# Mutating a minibinder against a Janibacter DUF4878 protein

The binder covered a largely hydrophobic surface of a DUF4878 domain-containing protein from Janibacter. This surface ran from a group of helices to neighbouring strands and the C-terminal residue, with acidic side chains along its border. The structures and binding effects below were computed, so they are plausible but untested by experiment.

Target sequence: MKKIATIIAASALTIGLAGCGGGNDAEKTVETFGQALKDKDFKTVCDTIDPELVKTIEAGSPDGQSCADAMKASEDELTGEIGEDDEINIVKSEIAEDEKTATVTVKNKDDKEQDIKLKKVEDSWKITF

Starting binder, 71 residues: QKKRKKILKLLKALVNGPNISEEEKEEIEDFVSEFTGEKYDLNDPEDTKEVFKILVKLIFKELVELFFKNN

Co-folded model of the target and the binder:
């Protein structure tokens, strides 16, 4: 077996915690969320977002619908723009000093970056606004 | 980012129900009217249901666009 040289540690080590384990748990939440959207797995989408948002959606739902049911009601509008070629491209992440908030930066296929905010809820990272 | 925060603020206000101020009701009505081109009255329960569904759809649409579409 070939020795495992440090593969890509240098750039990850200069910008926060991304170099530990090939991605931190905040990045894993972002990947899970994006893959769930591609798979139309709205239950997983709702499990990866801020529970306060889920509670708000469900508390106000006029038909007693779950978060997943609410997304399914608009499925065509929400997922009709997702191409099968679309990939989630995580560029970097930063975890705040208090380890309660994080920002994951993603890039679309036009090389434009967007920041995704997360907060830690009961040891799990959830996507927030 | 500020569009998503605004939609969340309006959704939270709407769910708070009968305790929202008349100013908040107008803000919600105006915001949704700009999106749909229709007029809403949050004192009408059917309009309130429709506005809620629209705000929820808008929140999810913003989340999808973060990952998959450049606005």
């Amino acid at each position: 077996m070939k020795k495992i040289a440090t593969i890509i540690a240098a750039s990850a080590l200069t910008i926060g915690l991304a170099g530990c384990g090939g991605g931190n748990d905040a990045e894993k939440t972002v990947e899970t969320f994006g893959q769930a959207l591609k798979d139309k797995d709205f239950k997983t989408v709702c499990d990866t977002i801020d529970p306060e948002l889920v509670k708000t959606i469900e508390a106000g739902s006029p038909d007693g619908q779950s978060c997943a049911d609410a997304m399914k009601a608009s499925e065509d509008e929400l997922t009709g723009e997702i191409g099968e070629d679309d990939e989630i491209n995580i560029v970097k992440s930063e975890i705040a000093e208090d380890e309660k908030t994080a920002t994951v930066t993603v890039k679309n296929k036009d090389d434009k970056e967007q920041d995704i905010k997360l907060k830690k809820v009961e040891d799990s990272w959830k996507i927030t606004f | 980012q500020k569009k998503r925060k605004k939609i969340l603020k309006l959704l939270k206000a709407l769910v708070n129900g009968p305790n929202i101020s008349e100013e908040e009701k107008e803000e919600i009505e105006d915001f949704v009217s700009e999106f749909t081109g229709e007029k809403y009255d949050l004192n009408d329960p059917e309009d309130t249901k429709e506005v809620f569904k629209i705000l929820v759809k808008l929140i999810f649409k913003e989340l999808v666009e973060l990952f998959f579409k450049n606005n």

Binder helix 1 lay against target T56, G60 and F129. Helix 3 supplied most of the interface: its F60 rested on target I57, M71 and L78, its I59 and L63 met target F129, and its K57 and K61 paired with target E77. Around the end of that helix, binder F67 and F68 reached the patch containing target F33, G34 and I88.

Each step mutated the template, meaning the best binder so far, and was compared with it.

## Step 1: R4Q+E65R

The R4Q+E65R variant's affinity was estimated to be higher than that of the starting template. Binder E65 had no stable partner, whereas R65 formed a salt bridge with target E81 and a backbone hydrogen bond to target Q114. Binder position 4 stayed on target F129. Reversing a charge beside an acidic residue was a plausible cause, although neither mutation was tested alone. Both were carried forward.

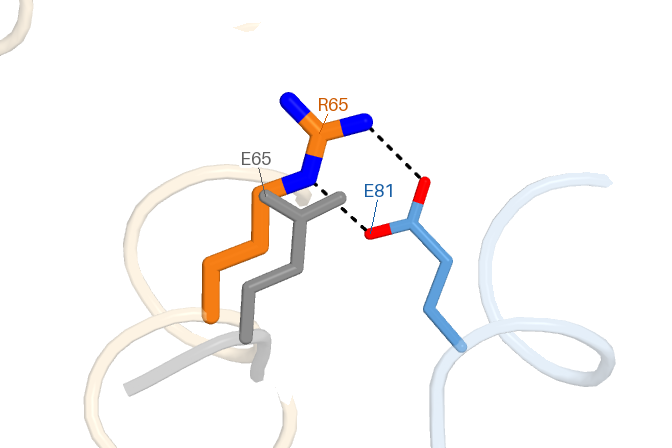
E65R beside target E81, with the old side chain gray, the new one orange and the target's residues blue. Here and below, any dashes link polar atoms that lie close in one sampled model; the text follows the consensus of the predictions, so the two can differ.

## Step 2: Q4V

With Q4V, affinity was expected to decrease. Valine touched target F129 as glutamine had, but binder R65 lost its hydrogen bond to target Q114, and binder L63 left target I49. Valine's branched side chain may have suited helix 1 less well. The template kept Q4.

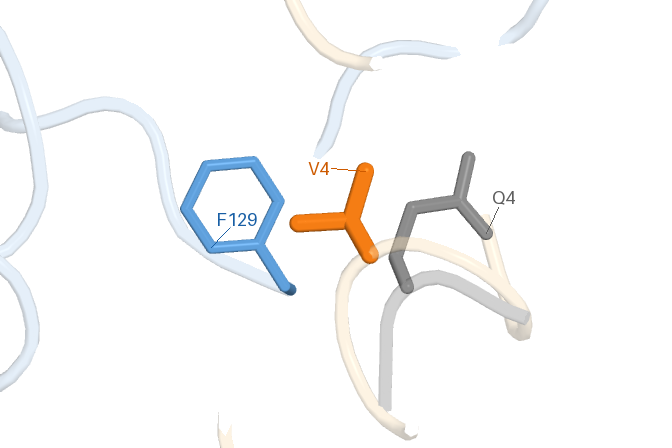
Q4V beside target F129.

## Step 3: V15A+F67V+F68Y

When V15A+F67V+F68Y was assessed, the binder was predicted to perform like the template. Binder A15 lost touch with target A59 and G60, and V67 retained only target F33 and I88 from the phenylalanine's broad patch. Binder Y68, however, added a hydrogen bond to the backbone of target G34. Gains and losses may have cancelled, and the set was not adopted.

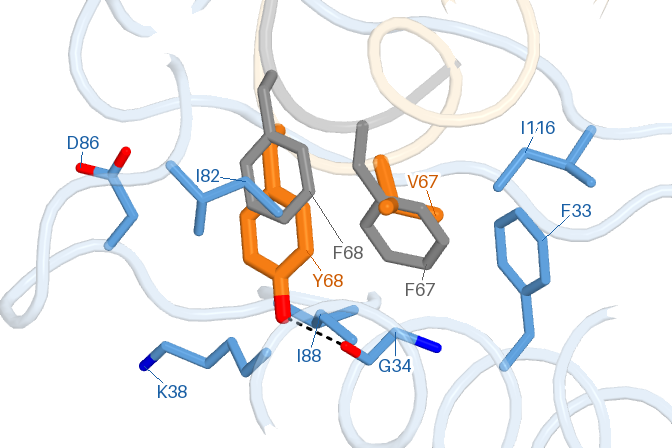
F67V and F68Y among target F33, G34, K38, I82, D86 and I88.

## Step 4: F67L

Applied to this binder, F67L was predicted to be neutral for binding. Leucine held on to target F33, V106 and I116 while giving up V30, G34 and I88. An aromatic ring therefore seemed dispensable here, though the template stayed unchanged.

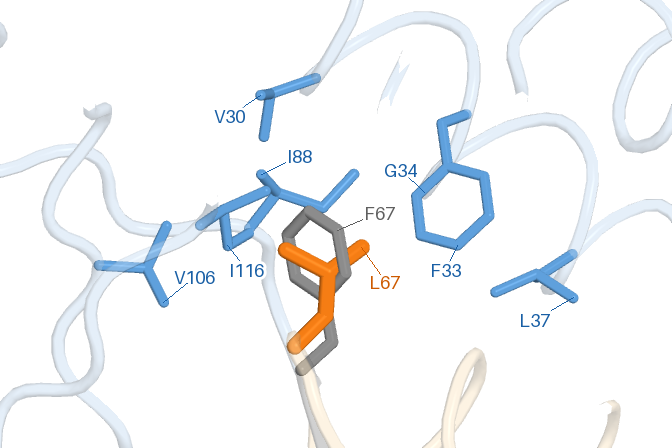
F67L with target V30, F33, G34, I88, V106 and I116.

## Step 5: K5M+K61I

The affinity of K5M+K61I was estimated to be close to the template's. Binder M5 only grazed target F129, where the lysine had rested, while I61 settled against target E81, which K61 had merely brushed. One modest contact seemed to replace another, and neither mutation was kept.

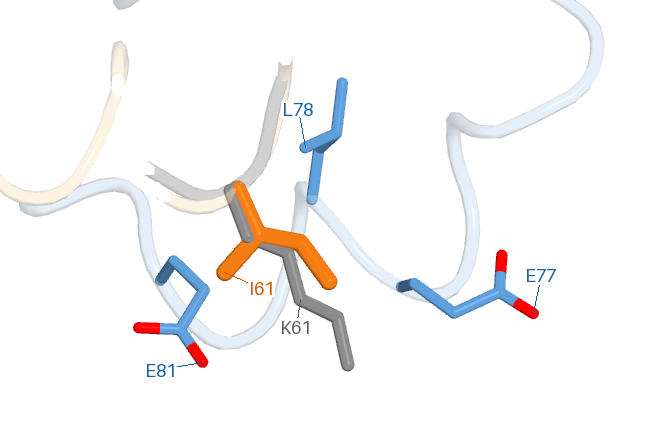
K61I near target E77, L78 and E81.

## Step 6: F67V+F68Y+K69P

With F67V+F68Y+K69P, affinity was expected to increase. Binder Y68 again hydrogen-bonded to the backbone of target G34, using the hydroxyl that phenylalanine lacks, and V67 kept target F33 and I88. Binder K69 had skimmed target Q114, whereas P69 lay against target N108 and may have stiffened the loop. The difference from step 3 could have come from adding proline, retaining binder V15, or both. All three mutations entered the template.

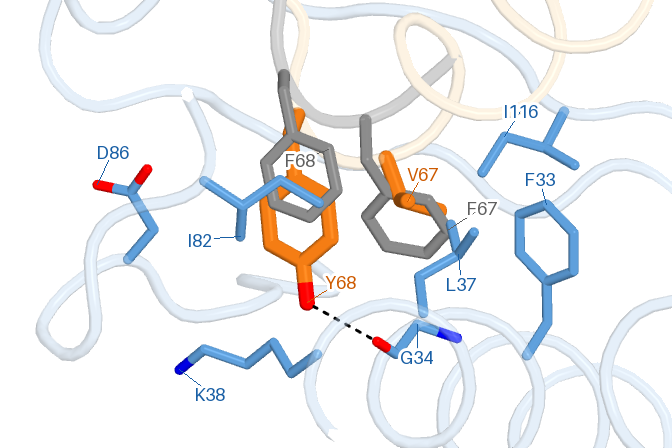
F67V and F68Y with target F33, G34, L37, K38, I82 and D86.

## Step 7: Q1N+L11F+L66E

On assessment, Q1N+L11F+L66E was predicted to underperform the template by a wide margin. Binder L66 had leaned on target I116 and made a backbone hydrogen bond to target Q114, but E66 managed only glancing contacts. Binder F11 added target I57 to the existing T56 contact, and position 1 remained off the interface. A carboxylate in nonpolar surroundings was the likeliest cause, though it was not isolated. The set was discarded.

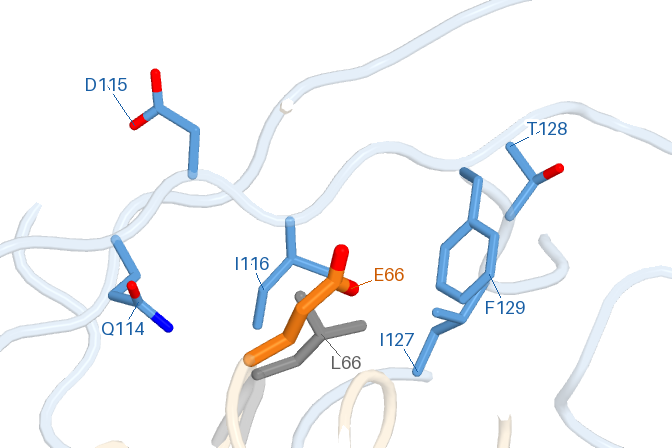
L66E near target Q114, I116, I127 and F129.

## Step 8: Q4E

Q4E was predicted to have a neutral effect on binding. Glutamate lay on target F129 just as the similarly shaped glutamine had, suggesting that this position tolerated a negative charge. Q4 stayed in the template.

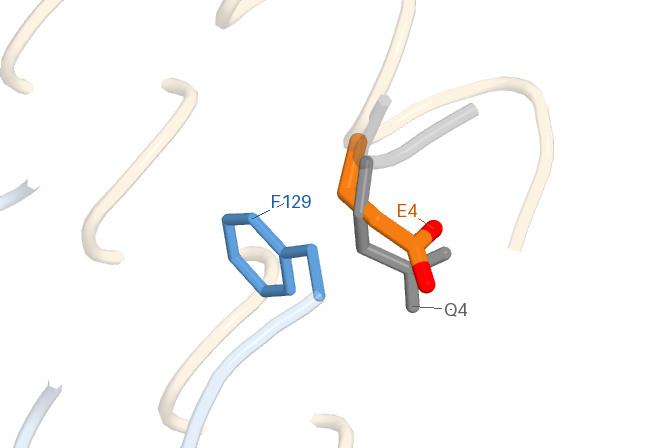
Q4E beside target F129.

## Step 9: F52K

The F52K variant's affinity was estimated to exceed the template's. Binder F52 had spanned target I57, G60, S61 and P62, while lysine touched only G60. Meanwhile, binder L8 gained target L53 and T56, and binder V56 gained target G60. Removing the bulky ring may have let the neighbouring side chains sit more snugly. K52 was carried forward.

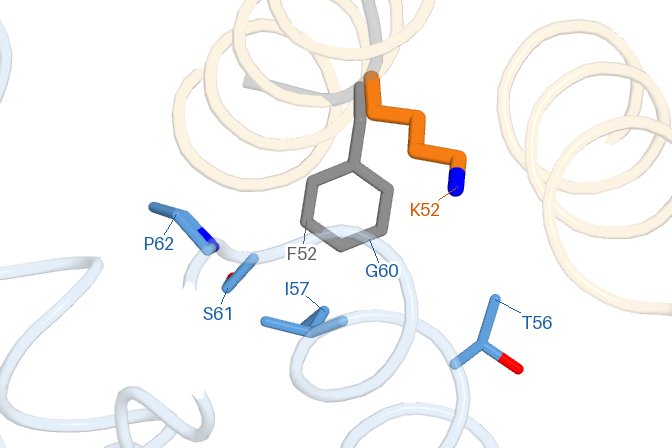
F52K with target T56, I57, G60, S61 and P62.

## Step 10: V15A+F60L+L66M

With V15A+F60L+L66M, affinity was expected to fall. Binder L60 kept target A70, M71 and L78 but no longer reached I57. Binder M66 stayed on target I116 and added F129, yet positions 65 and 66 both lost their backbone hydrogen bonds to target Q114. Binder A15 still met target A59. Any of the mutations could have contributed, and none was kept.

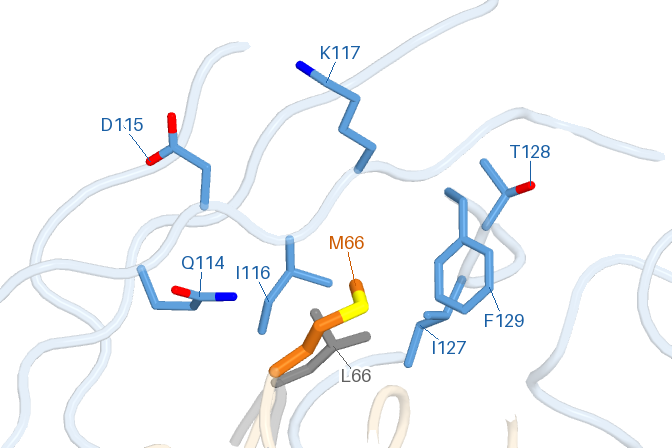
L66M near target Q114, I116, I127 and F129.

## Step 11: V15A

Assessed with V15A alone, the binder was predicted to underperform the template. Alanine still touched target A59, but it offers less nonpolar surface than valine. Farther away, binder L8 left target F129 and binder V67 left target I88, so the valine may have helped seat the binder. V15 was retained, and its removal might also have held back steps 3 and 10.

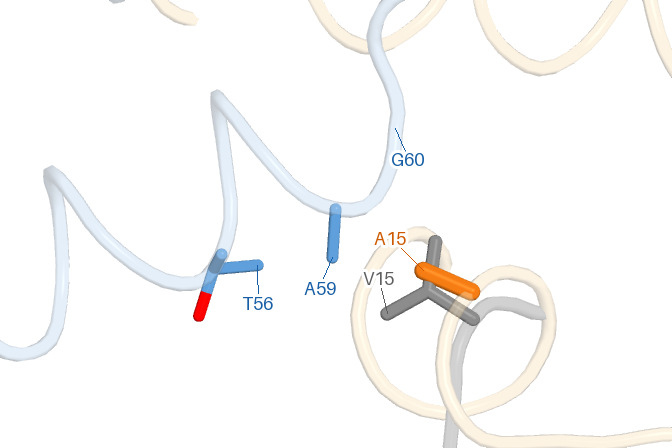
V15A facing target T56, A59 and G60.

## Step 12: L63I

Applied to the template, L63I was predicted to be neutral for binding. Both isomers contacted target F33, I49 and F129, so this hydrophobic site appeared indifferent to where the side chain branched. The binder kept L63.

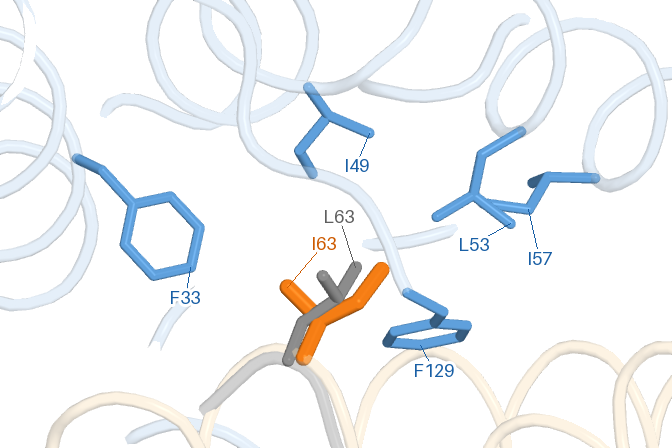
L63I among target F33, I49, L53, I57 and F129.

## Step 13: K5M+N16F

The estimated affinity of K5M+N16F was about the same as the template's. Binder N16 had made no lasting contact, whereas F16 spread over target K55, T56 and A59. Binder position 5 stayed on target F129, although binder L8 lost it. The added surface brought no evident net benefit, and the pair was set aside.

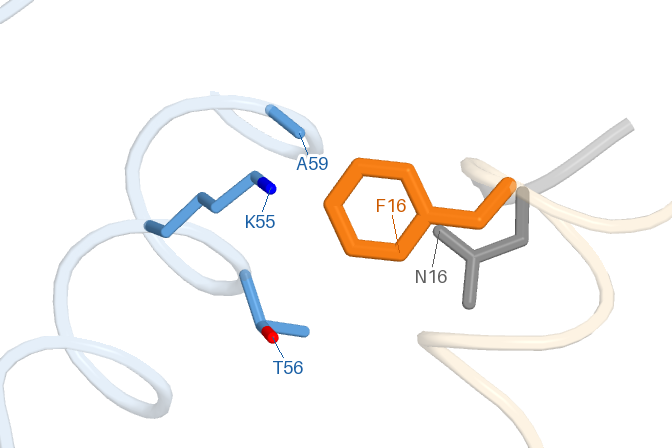
N16F beside target K55, T56 and A59.

## Step 14: F60S+L63E+P69S

With F60S+L63E+P69S, affinity was expected to drop sharply. Binder S60 kept target M71 and L78 but lost I57 and A70. Binder E63 lost target I49 and put a charge against target F33 and F129, while S69 touched target N108 as proline had. Polar groups in the hydrophobic centre probably paid for shedding water without finding partners, but the individual effects were not separated. The template was unchanged.

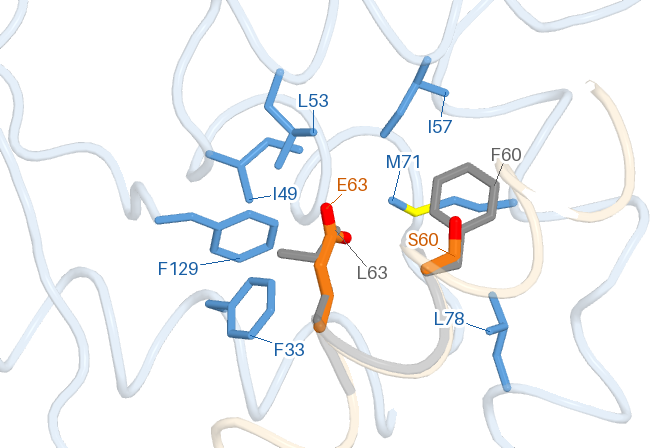
F60S and L63E among target F33, I49, I57, M71, L78 and F129.

## Step 15: S33Y+E46D+I59T

The binder carrying S33Y+E46D+I59T was predicted to perform like the template. Its positions 33 and 46 had no settled target contact before or after. Binder T59 kept target I57 and F129 but released L53, which binder L63 picked up, perhaps compensating. None of these mutations was adopted.

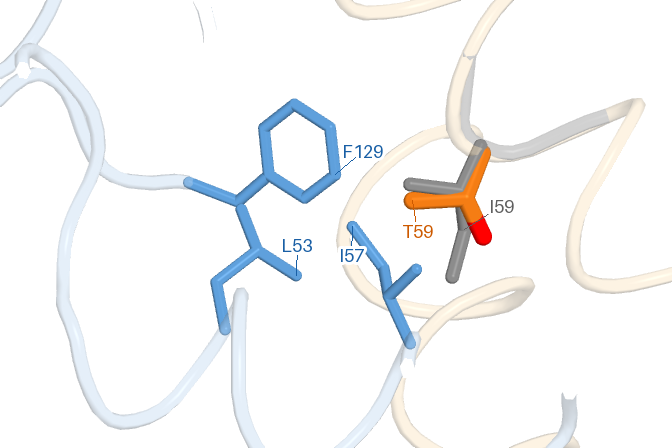
I59T with target L53, I57 and F129.

## Step 16: K52F+P69S+N70S

K52F+P69S+N70S was predicted to be detrimental to binding. Binder F52 regained target I57, S61 and P62, while binder L8 lost target L53 and T56, mirroring step 9. Binder S69 loosened from target N108, and S70 turned a faint contact with target D110 into a hydrogen bond. The ring may again have hindered helix 1, although losing proline could also have mattered. The template stood.

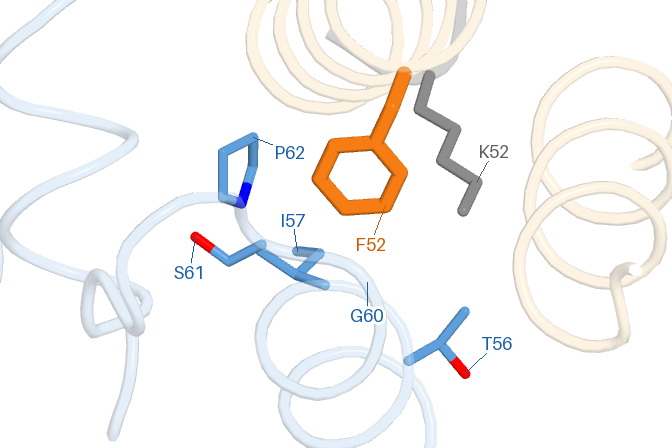
K52F with target T56, I57, G60, S61 and P62.

## Step 17: N19H

The N19H variant's affinity was estimated to be near the template's. Neither side chain engaged the target steadily from this binder loop, which probably explained the indifference. N19 remained.

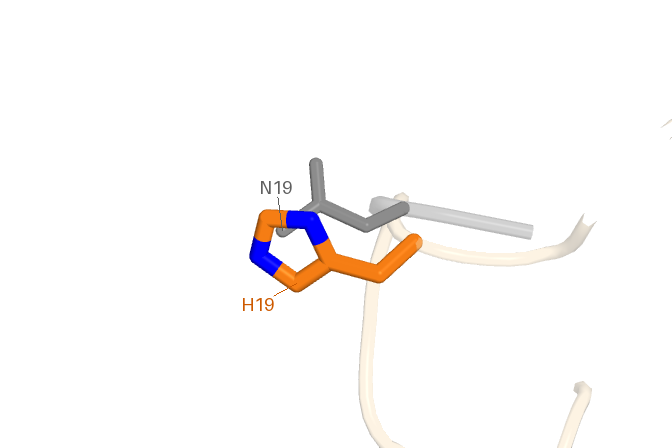
N19H, with no target residue near enough to be drawn.

## Step 18: L11M+V15A+L66V

With L11M+V15A+L66V, affinity was expected to decrease. Binder position 11 shifted from target T56 to I57 and G60, both of which binder V56 lost. Binder V66 preserved the contacts with target Q114 and I116 and added F33 and F129, while A15 stayed on target A59. V15A had been unfavorable alone, so the other two mutations could not be judged. The set was dropped.

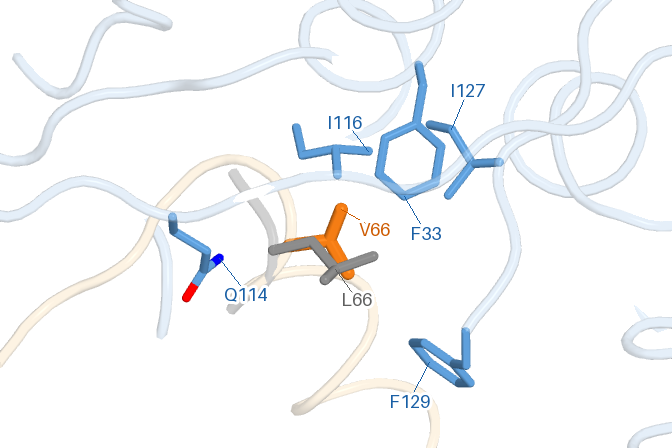
L66V among target F33, Q114, I116, I127 and F129.

## The final binder: R4Q+F52K+E65R+F67V+F68Y+K69P

The best design was the template from step 9, which also carried the mutations of steps 1 and 6. It was predicted to bind far better than the starting binder, and its interface was modelled with confidence.

Final sequence: QKKQKKILKLLKALVNGPNISEEEKEEIEDFVSEFTGEKYDLNDPEDTKEVKKILVKLIFKELVRLVYPNN

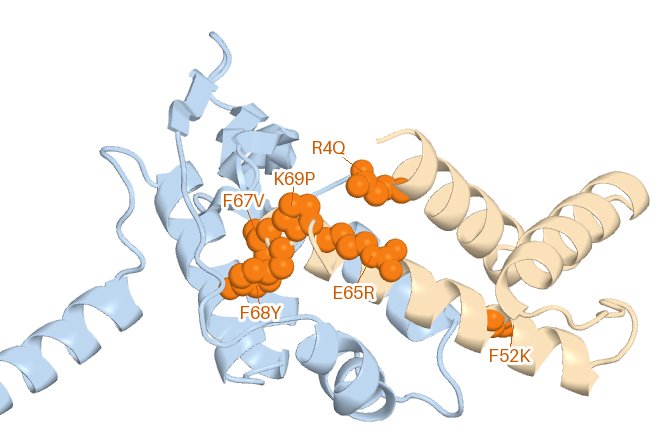
The final complex, with the target pale blue, the binder pale orange and side chains that differ from the start as orange spheres.

## What the predictions favored

The predictions favored a nonpolar face on binder helix 3: F60 against target I57, M71 and L78, leucine or isoleucine at 63 against target F33, I49 and F129, and L66 on target I116. Binder V56, I59 and V64 extended that face. On helix 1, L8 and L11 covered target T56, and valine was preferred to alanine at 15, opposite target A59.

Polar contacts framed this core. Binder K57 and K61 paired with target E77, R65 and L66 made backbone hydrogen bonds to target Q114, and Y68 bonded to the backbone of target G34. That tyrosine was favored together with V67 and P69, and position 67 needed no ring. At binder position 52, lysine was preferred to phenylalanine despite touching less of the target.

The main thing to avoid appeared to be charged or small polar residues at binder positions 60, 63 and 66, which featured in the largest predicted losses, always alongside other mutations. Valine at binder position 4 was also disfavored, whereas glutamine and glutamate served about equally well.